Researcher: The target is a cyclic phosphodiesterase from flowering plants, with this sequence: MEAPETVVVDKNEKDFYSVWAIPPDEVRARVKKLMEGLRSEFGGPQFEPHVTVVGAMSLTADDALEKFKSACNGLKAYNCTVDRVATGTFFYQCVFLLLHPTPEVAEPSSHCCGHFGYKSSTPYMPHLSLLYGDLTDDEKKIAQEKAHKLDESNGSLSFPITRLQLWKTDTEDTSLKSWERVAECNLSPD

The starting design is a 64-residue minibinder: SYLYKGMPEEEAKKILFEELKKIDSIKESLKLIEKWGFKYPDKIMYEYLKKEGTNEEILQFLQI

Here is the predicted structure of the unmutated complex.
Amino acid sequence: MEAPETVVVDKNEKDFYSVWAIPPDEVRARVKKLMEGLRSEFGGPQFEPHVTVVGAMSLTADDALEKFKSACNGLKAYNCTVDRVATGTFFYQCVFLLLHPTPEVAEPSSHCCGHFGYKSSTPYMPHLSLLYGDLTDDEKKIAQEKAHKLDESNGSLSFPITRLQLWKTDTEDTSLKSWERVAECNLSPD
Amino acid sequence: SYLYKGMPEEEAKKILFEELKKIDSIKESLKLIEKWGFKYPDKIMYEYLKKEGTNEEILQFLQI
């Protein structure tokens, strides 16, 4: 009896990886409903609720996992607080929950970026995206209003980050269907 | 959406993109775009990177 065919993995092949902070299950479920409501009116691809901690990087699978474990080791849980529903100017920053960029939120990102050797070209803007798309200014205003109608208290939301995830985030896949979780870590209690 | 010279946005963008080819830094590119008076510098930068940028430049700009 022959073994099942195995997929040959090229250990030198690079893929795109991101590091995401994941809201607690209750918040994640609440945000998913909001995202579905917006997507039903405005379209766009489905994706998991997250706060980006380290942006997409070209790494081998082994390098990504090694650095992820290193970054997570001893990193402490922290709190996020929503400032408002905001809009941005391009596909990946269309409609989002803007988070207060407190040292408590910024320092874990800086820490993880150091472990990955990641150098951002723009200041860190912590946010939880609700909708990806190329909406007009008028459509984004309507989307902001809809976000408030769908969840009246989203502007006062506060939640802990107790886990990070490593994701494959193929930046050429506009459907986002290939985006997948690779690993997860629990952050240390305060 | 126009620079001080009253130029239409699409014409200004074409000229700006030729100037952006001369700059190695996304930070400096964003400063130039803002100096030219574009309303949304990040949008213009992303449009440029999609057309002219390397994957590494695009990745360093995206926060996904």

How does it sit on the target?

Modeller: The structures and outcomes here all come from structure prediction, so real binding may differ. The binder's helix 4 and tail, from Leu59 to Ile64, lie against target residues including Phe16, Phe90, Tyr92, Ser121 and Trp179. Helix 3 meets the target loop carrying Thr89 and Phe90, while the binder's Lys39 and Tyr40 reach target Asp137.

Researcher: The first step is Ile64Thr. What does it do?

Modeller: The binder's terminal Ile64 rests against target Tyr92 and Trp179, and its backbone hydrogen-bonds to target Ser18. The mutation is a predicted loss, and the variant cannot be placed reliably. A smaller, polar side chain probably suits those aromatic rings poorly.

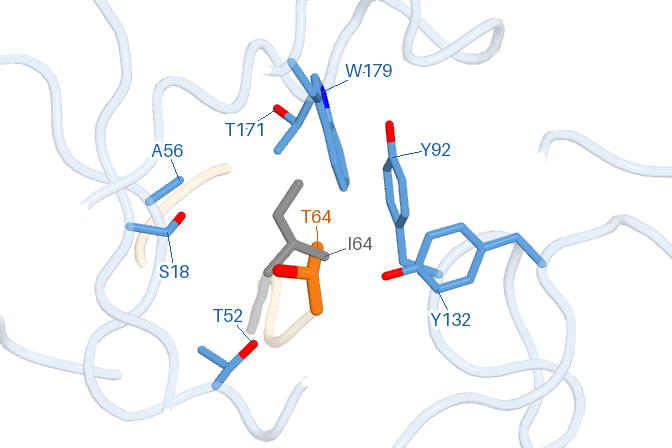
Ile64Thr is shown near target Ser18, Tyr92 and Trp179, with the old side chain gray, the new one orange and target residues blue. Each close-up shows one of several predicted models, with close polar atoms joined by dashes; the text follows the consensus of the predictions, so the two can differ.

Researcher: What about Phe61Tyr?

Modeller: Phe61, in helix 4, contacts target Phe90 and Thr122. The variant ranks worse, and its position on the target is uncertain. The added hydroxyl may be hard to accommodate there.

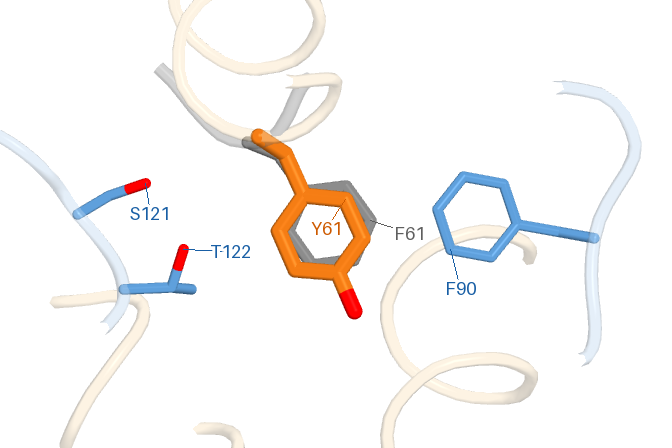
Phe61Tyr is shown with target Phe90, Ser121 and Thr122.

Researcher: And Lys39Glu?

Modeller: Lys39, in a binder loop, forms a salt bridge with target Asp137. Predicted affinity decreases. No dependable binding mode emerges, but repulsion between the two acids is a likely cause.

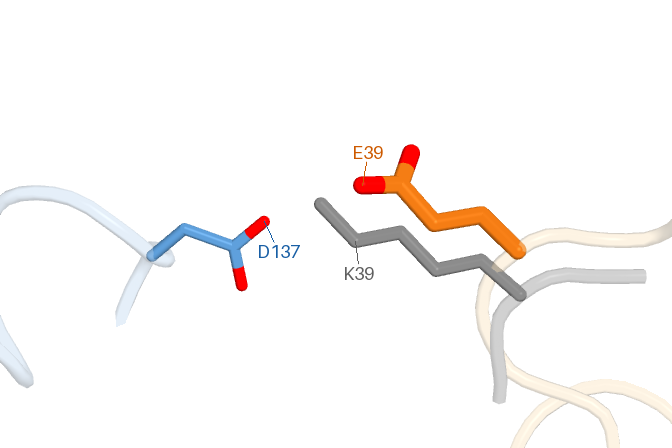
Lys39Glu is shown beside target Asp137.

Researcher: How does Leu62Ile fare?

Modeller: Leu62, in helix 4, lies against target Phe90 and Tyr92. The modelled interface improves, and this variant replaces the start as the baseline. Isoleucine keeps both contacts, while binder Asp42 gains a hydrogen bond to target Thr89 and the backbone of binder Leu59 gains one to target Tyr118. The different branching may seat the binder more snugly.

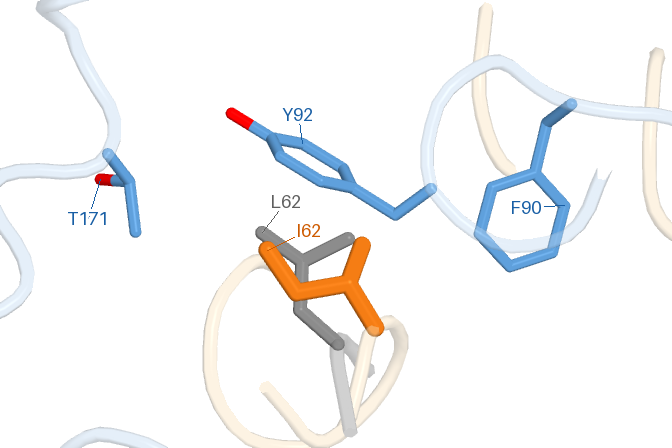
Leu62Ile is shown with target Phe90, Tyr92 and Thr171.

Researcher: What happens with Ile26Val/Gln60Lys?

Modeller: Ile26, in helix 2, touches target Ser121. Gln60, in helix 4, touches target Lys119 and bonds through its backbone to the same serine. The pair brings a predicted gain and joins the baseline. Both positions keep their serine contacts, Lys60 now lies against target Ser120, and binder Tyr46 reaches target Tyr92, although binder Gln63 loses a hydrogen bond to target Ser120. The extra aromatic packing may help, but neither mutation can be credited alone.

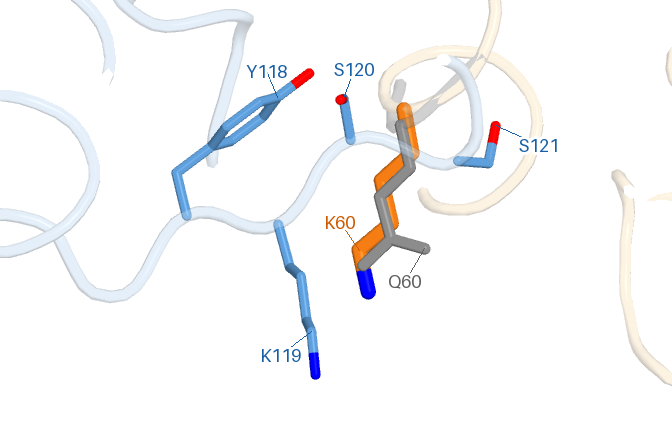
Gln60Lys is shown with target Lys119, Ser120 and Ser121.

Researcher: And Val26Ile/Asp42Arg?

Modeller: Val26 contacts target Ser121, and Asp42, in helix 3, now only grazes target Thr89 and Phe90. This variant ranks far worse. The restored isoleucine keeps its contact and Arg42 hydrogen-bonds to target Gln93, but binder Lys43 loses its backbone bond to target Thr89, and binder Tyr46 leaves target Tyr92. The long arginine might displace helix 3, though this step does not separate the mutations.

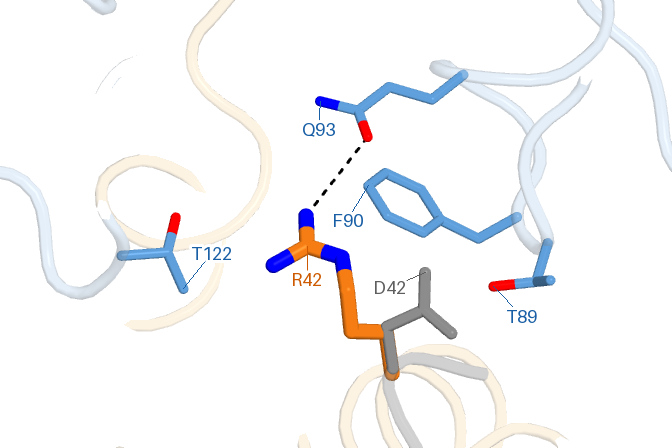
Asp42Arg is shown with target Thr89, Phe90 and Gln93.

Researcher: What does Leu30Tyr do?

Modeller: Leu30, in helix 2, makes only glancing contact with target Thr122. The modelled interface deteriorates sharply. Tyrosine finds no stable partner on the target. Hydrogen bonds appear elsewhere, but the same Lys43 and Tyr46 contacts go, as does the bond from binder Gln63's backbone to target Thr52. The larger ring may disturb how the binder's helices sit.

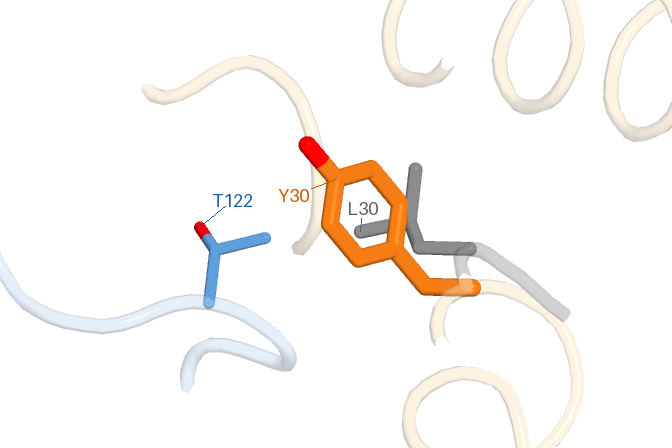
Leu30Tyr is shown near target Thr122.

Researcher: What about Gln63Ser?

Modeller: Besides that backbone bond, Gln63 in the binder's tail touches target Ser120 and hydrogen-bonds to target Thr122. Predicted affinity is essentially unchanged, so the baseline keeps glutamine. Serine bonds to target Tyr118 and Ser120 instead, apparently an even trade of polar contacts.

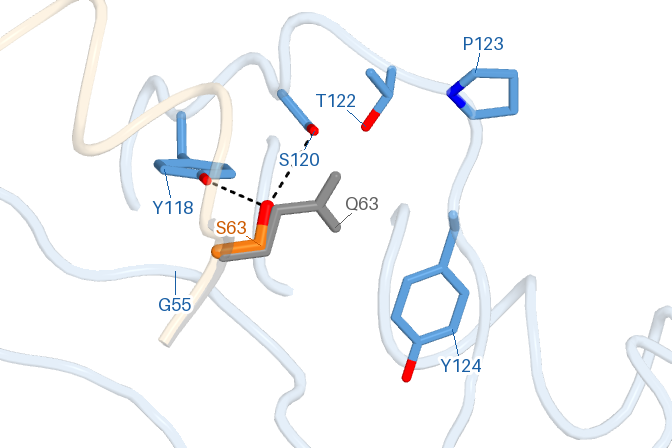
Gln63Ser is shown with target Tyr118, Ser120 and Thr122.

Researcher: And Asp42Asn?

Modeller: Asp42 brushes target Thr89 and Phe90. The variant ranks about the same and is not carried forward. Asparagine makes the same light contacts, suggesting that the negative charge matters little here.

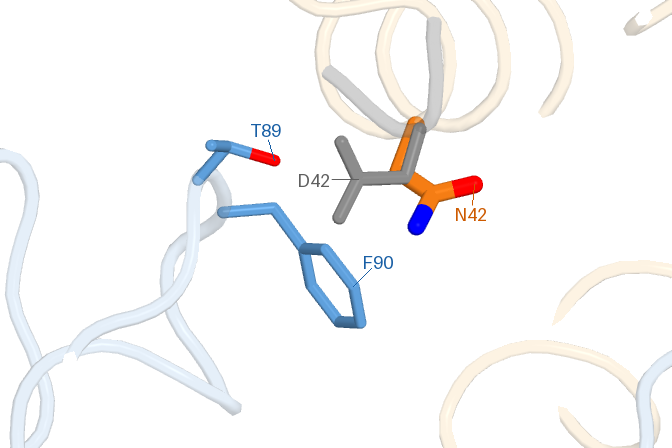
Asp42Asn is shown beside target Thr89 and Phe90.

Researcher: How does Tyr40Asp/Gln63Val compare?

Modeller: Tyr40, in a binder loop, lies against target Thr89 and Asp137 and hydrogen-bonds to the latter. Gln63 engages target Thr52, Ser120 and Thr122. Together the mutations give a predicted loss. Asp40 scarcely reaches target Thr89, Val63 simply rests on target Thr52, and the binder's Lys39 salt bridge disappears. Lost polar contacts at either site could be responsible.

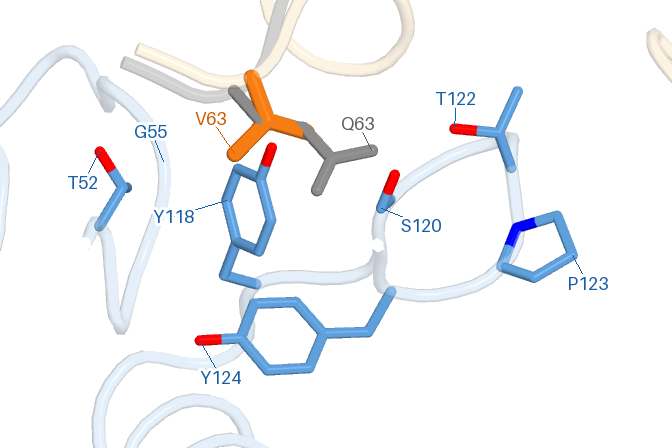
Gln63Val is shown with target Thr52, Ser120 and Thr122.

Researcher: What follows from Tyr46Lys?

Modeller: Tyr46, in helix 3, sits against target Phe90 and Tyr92. Predicted affinity decreases steeply, and the binder has no trustworthy placement. A flexible, charged chain is probably a poor substitute for a ring on this aromatic patch.

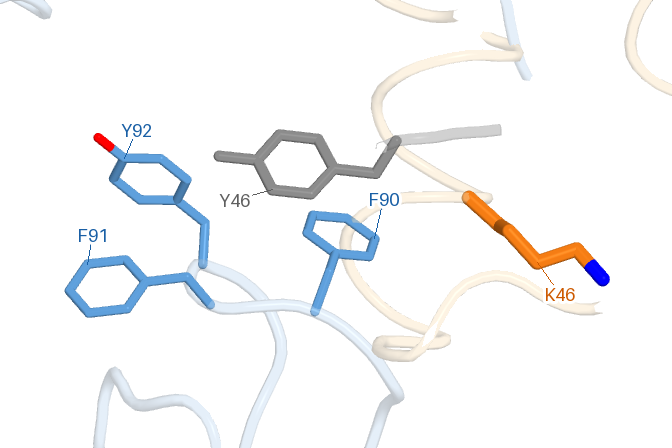
Tyr46Lys is shown laid onto the baseline's pose, near target Phe90, Phe91 and Tyr92.

Researcher: What about Gln63Val alone?

Modeller: Gln63 bonds to target Thr52 and Thr122, and with valine the design ranks worse. Val63 touches target Thr52, and its backbone bonds to target Gln93. The backbone of binder Ile64 switches from target Ser18 to His50, and the binder's Lys43 and Tyr46 again lose contacts. Valine branches close to the backbone, which may push the tail into a less favorable position.

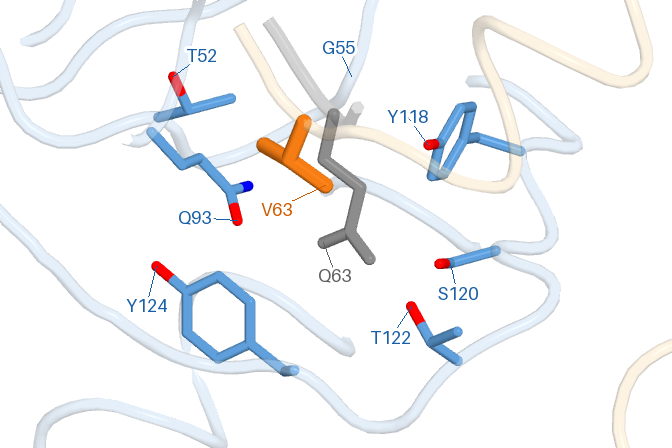
Gln63Val is shown with target Thr52, Gln93 and Thr122.

Researcher: And Tyr40Asp alone?

Modeller: Tyr40 spans target Thr89 and Asp137. Replacing it gives a large predicted loss. Asp40 keeps only a faint contact with the threonine, and the binder's Lys43 and Gln63 lose their backbone bonds to the target. Aspartate is probably too short, and it brings negative charge toward an acidic residue. The contacts do not explain why the loss is milder when Gln63Val accompanies it.

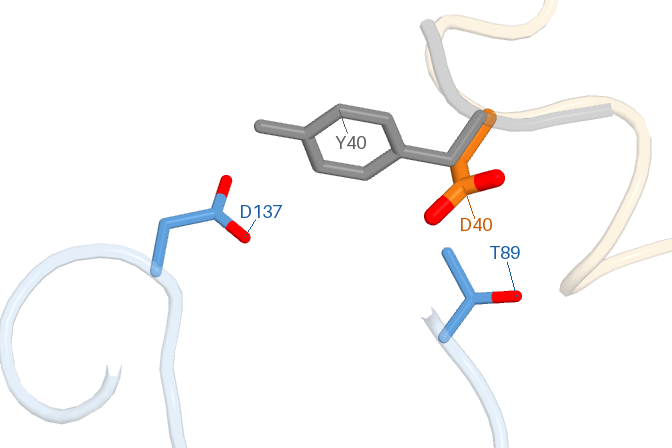
Tyr40Asp is shown with target Thr89 and Asp137.

Researcher: What does Tyr40Asn/Tyr46Met do?

Modeller: Tyr40 contacts target Thr89 and Asp137, and Tyr46 contacts target Phe90 and Tyr92. The modelled interface deteriorates greatly. Asn40 retains only target Thr89, and Met46 only target Phe90. The binder's Lys39 salt bridge breaks, and its Ile62 leaves target Tyr92. Both replacements seem to cover less surface than the rings, but their shares of the loss are unknown.

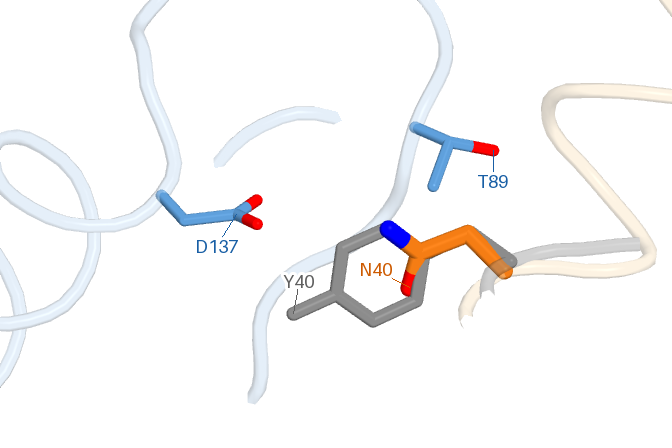
Tyr40Asn is shown with target Thr89 and Asp137.

Researcher: How about Gln63Thr?

Modeller: Gln63 links the tail to target Thr52, Ser120 and Thr122. With threonine, predicted affinity decreases. Thr63 touches target Thr52 and hydrogen-bonds to target Gln93, while binder Ile64 again trades target Ser18 for His50. Since serine is tolerated and threonine behaves like valine, branching at the beta carbon looks more to blame than lost polarity.

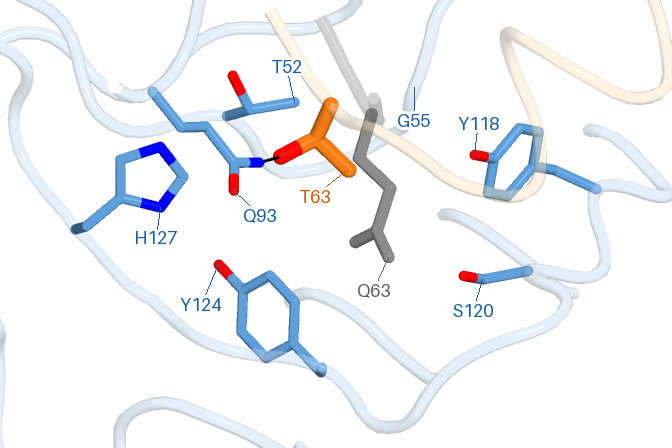
Gln63Thr is shown with target Thr52, Gln93 and Ser120.

Researcher: And Leu59Ala?

Modeller: Leu59, in helix 4, contacts target Phe16, Ala56 and Thr171. The variant ranks better and becomes the baseline. Alanine keeps the phenylalanine and alanine contacts but gives up the threonine. Binder Asn55 now meets target Glu172, while binder Gln63 loses some contact with target Ser120 and Thr122. The smaller side chain may let helix 4 settle closer.

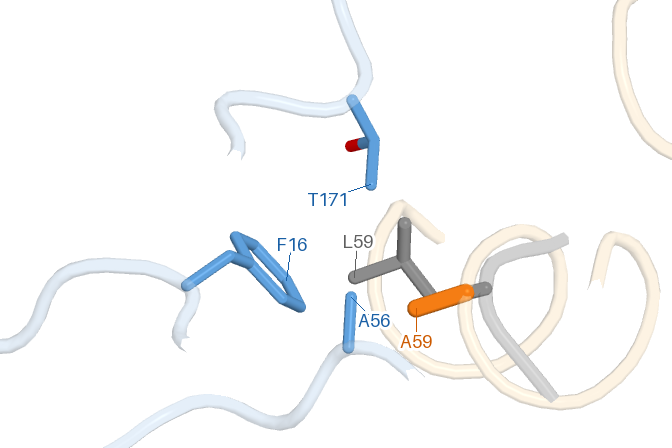
Leu59Ala is shown with target Phe16, Ala56 and Thr171.

Researcher: Which design is best overall?

Modeller: The one carrying Ile26Val/Leu59Ala/Gln60Lys/Leu62Ile. It ranks far better than the start, and its interface is predicted with confidence. Its sequence is: SYLYKGMPEEEAKKILFEELKKIDSVKESLKLIEKWGFKYPDKIMYEYLKKEGTNEEIAKFIQI

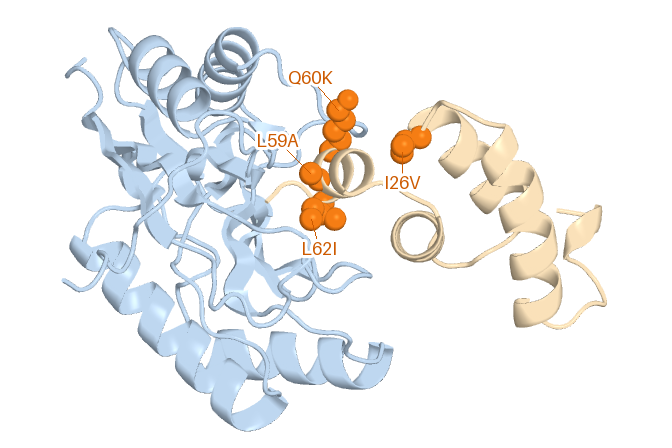
The final complex is shown with the target pale blue, the binder pale orange and the side chains that differ from the start as orange spheres.

Researcher: What does this target want from a binder?

Modeller: The predictions favor hydrophobic and aromatic cover for target Phe90, Tyr92 and Trp179, supplied by the binder's Tyr46, Phe61, Ile62 and Ile64. Near target Asp137, they favor the positive charge of binder Lys39 and the ring and hydroxyl of binder Tyr40. Alanine is preferred to leucine at binder position 59, and the binder's Val26 and Lys60 are favored as a pair beside target Ser121.

Elsewhere on the binder, position 63 accepts glutamine or serine, and position 42 accepts aspartate or asparagine. The predictions argue against acids at 39 or 40, lysine at 46, tyrosine at 30 or 61, beta branching at 63 and threonine at 64. Arginine at 42 is also disfavored, at least alongside isoleucine at 26.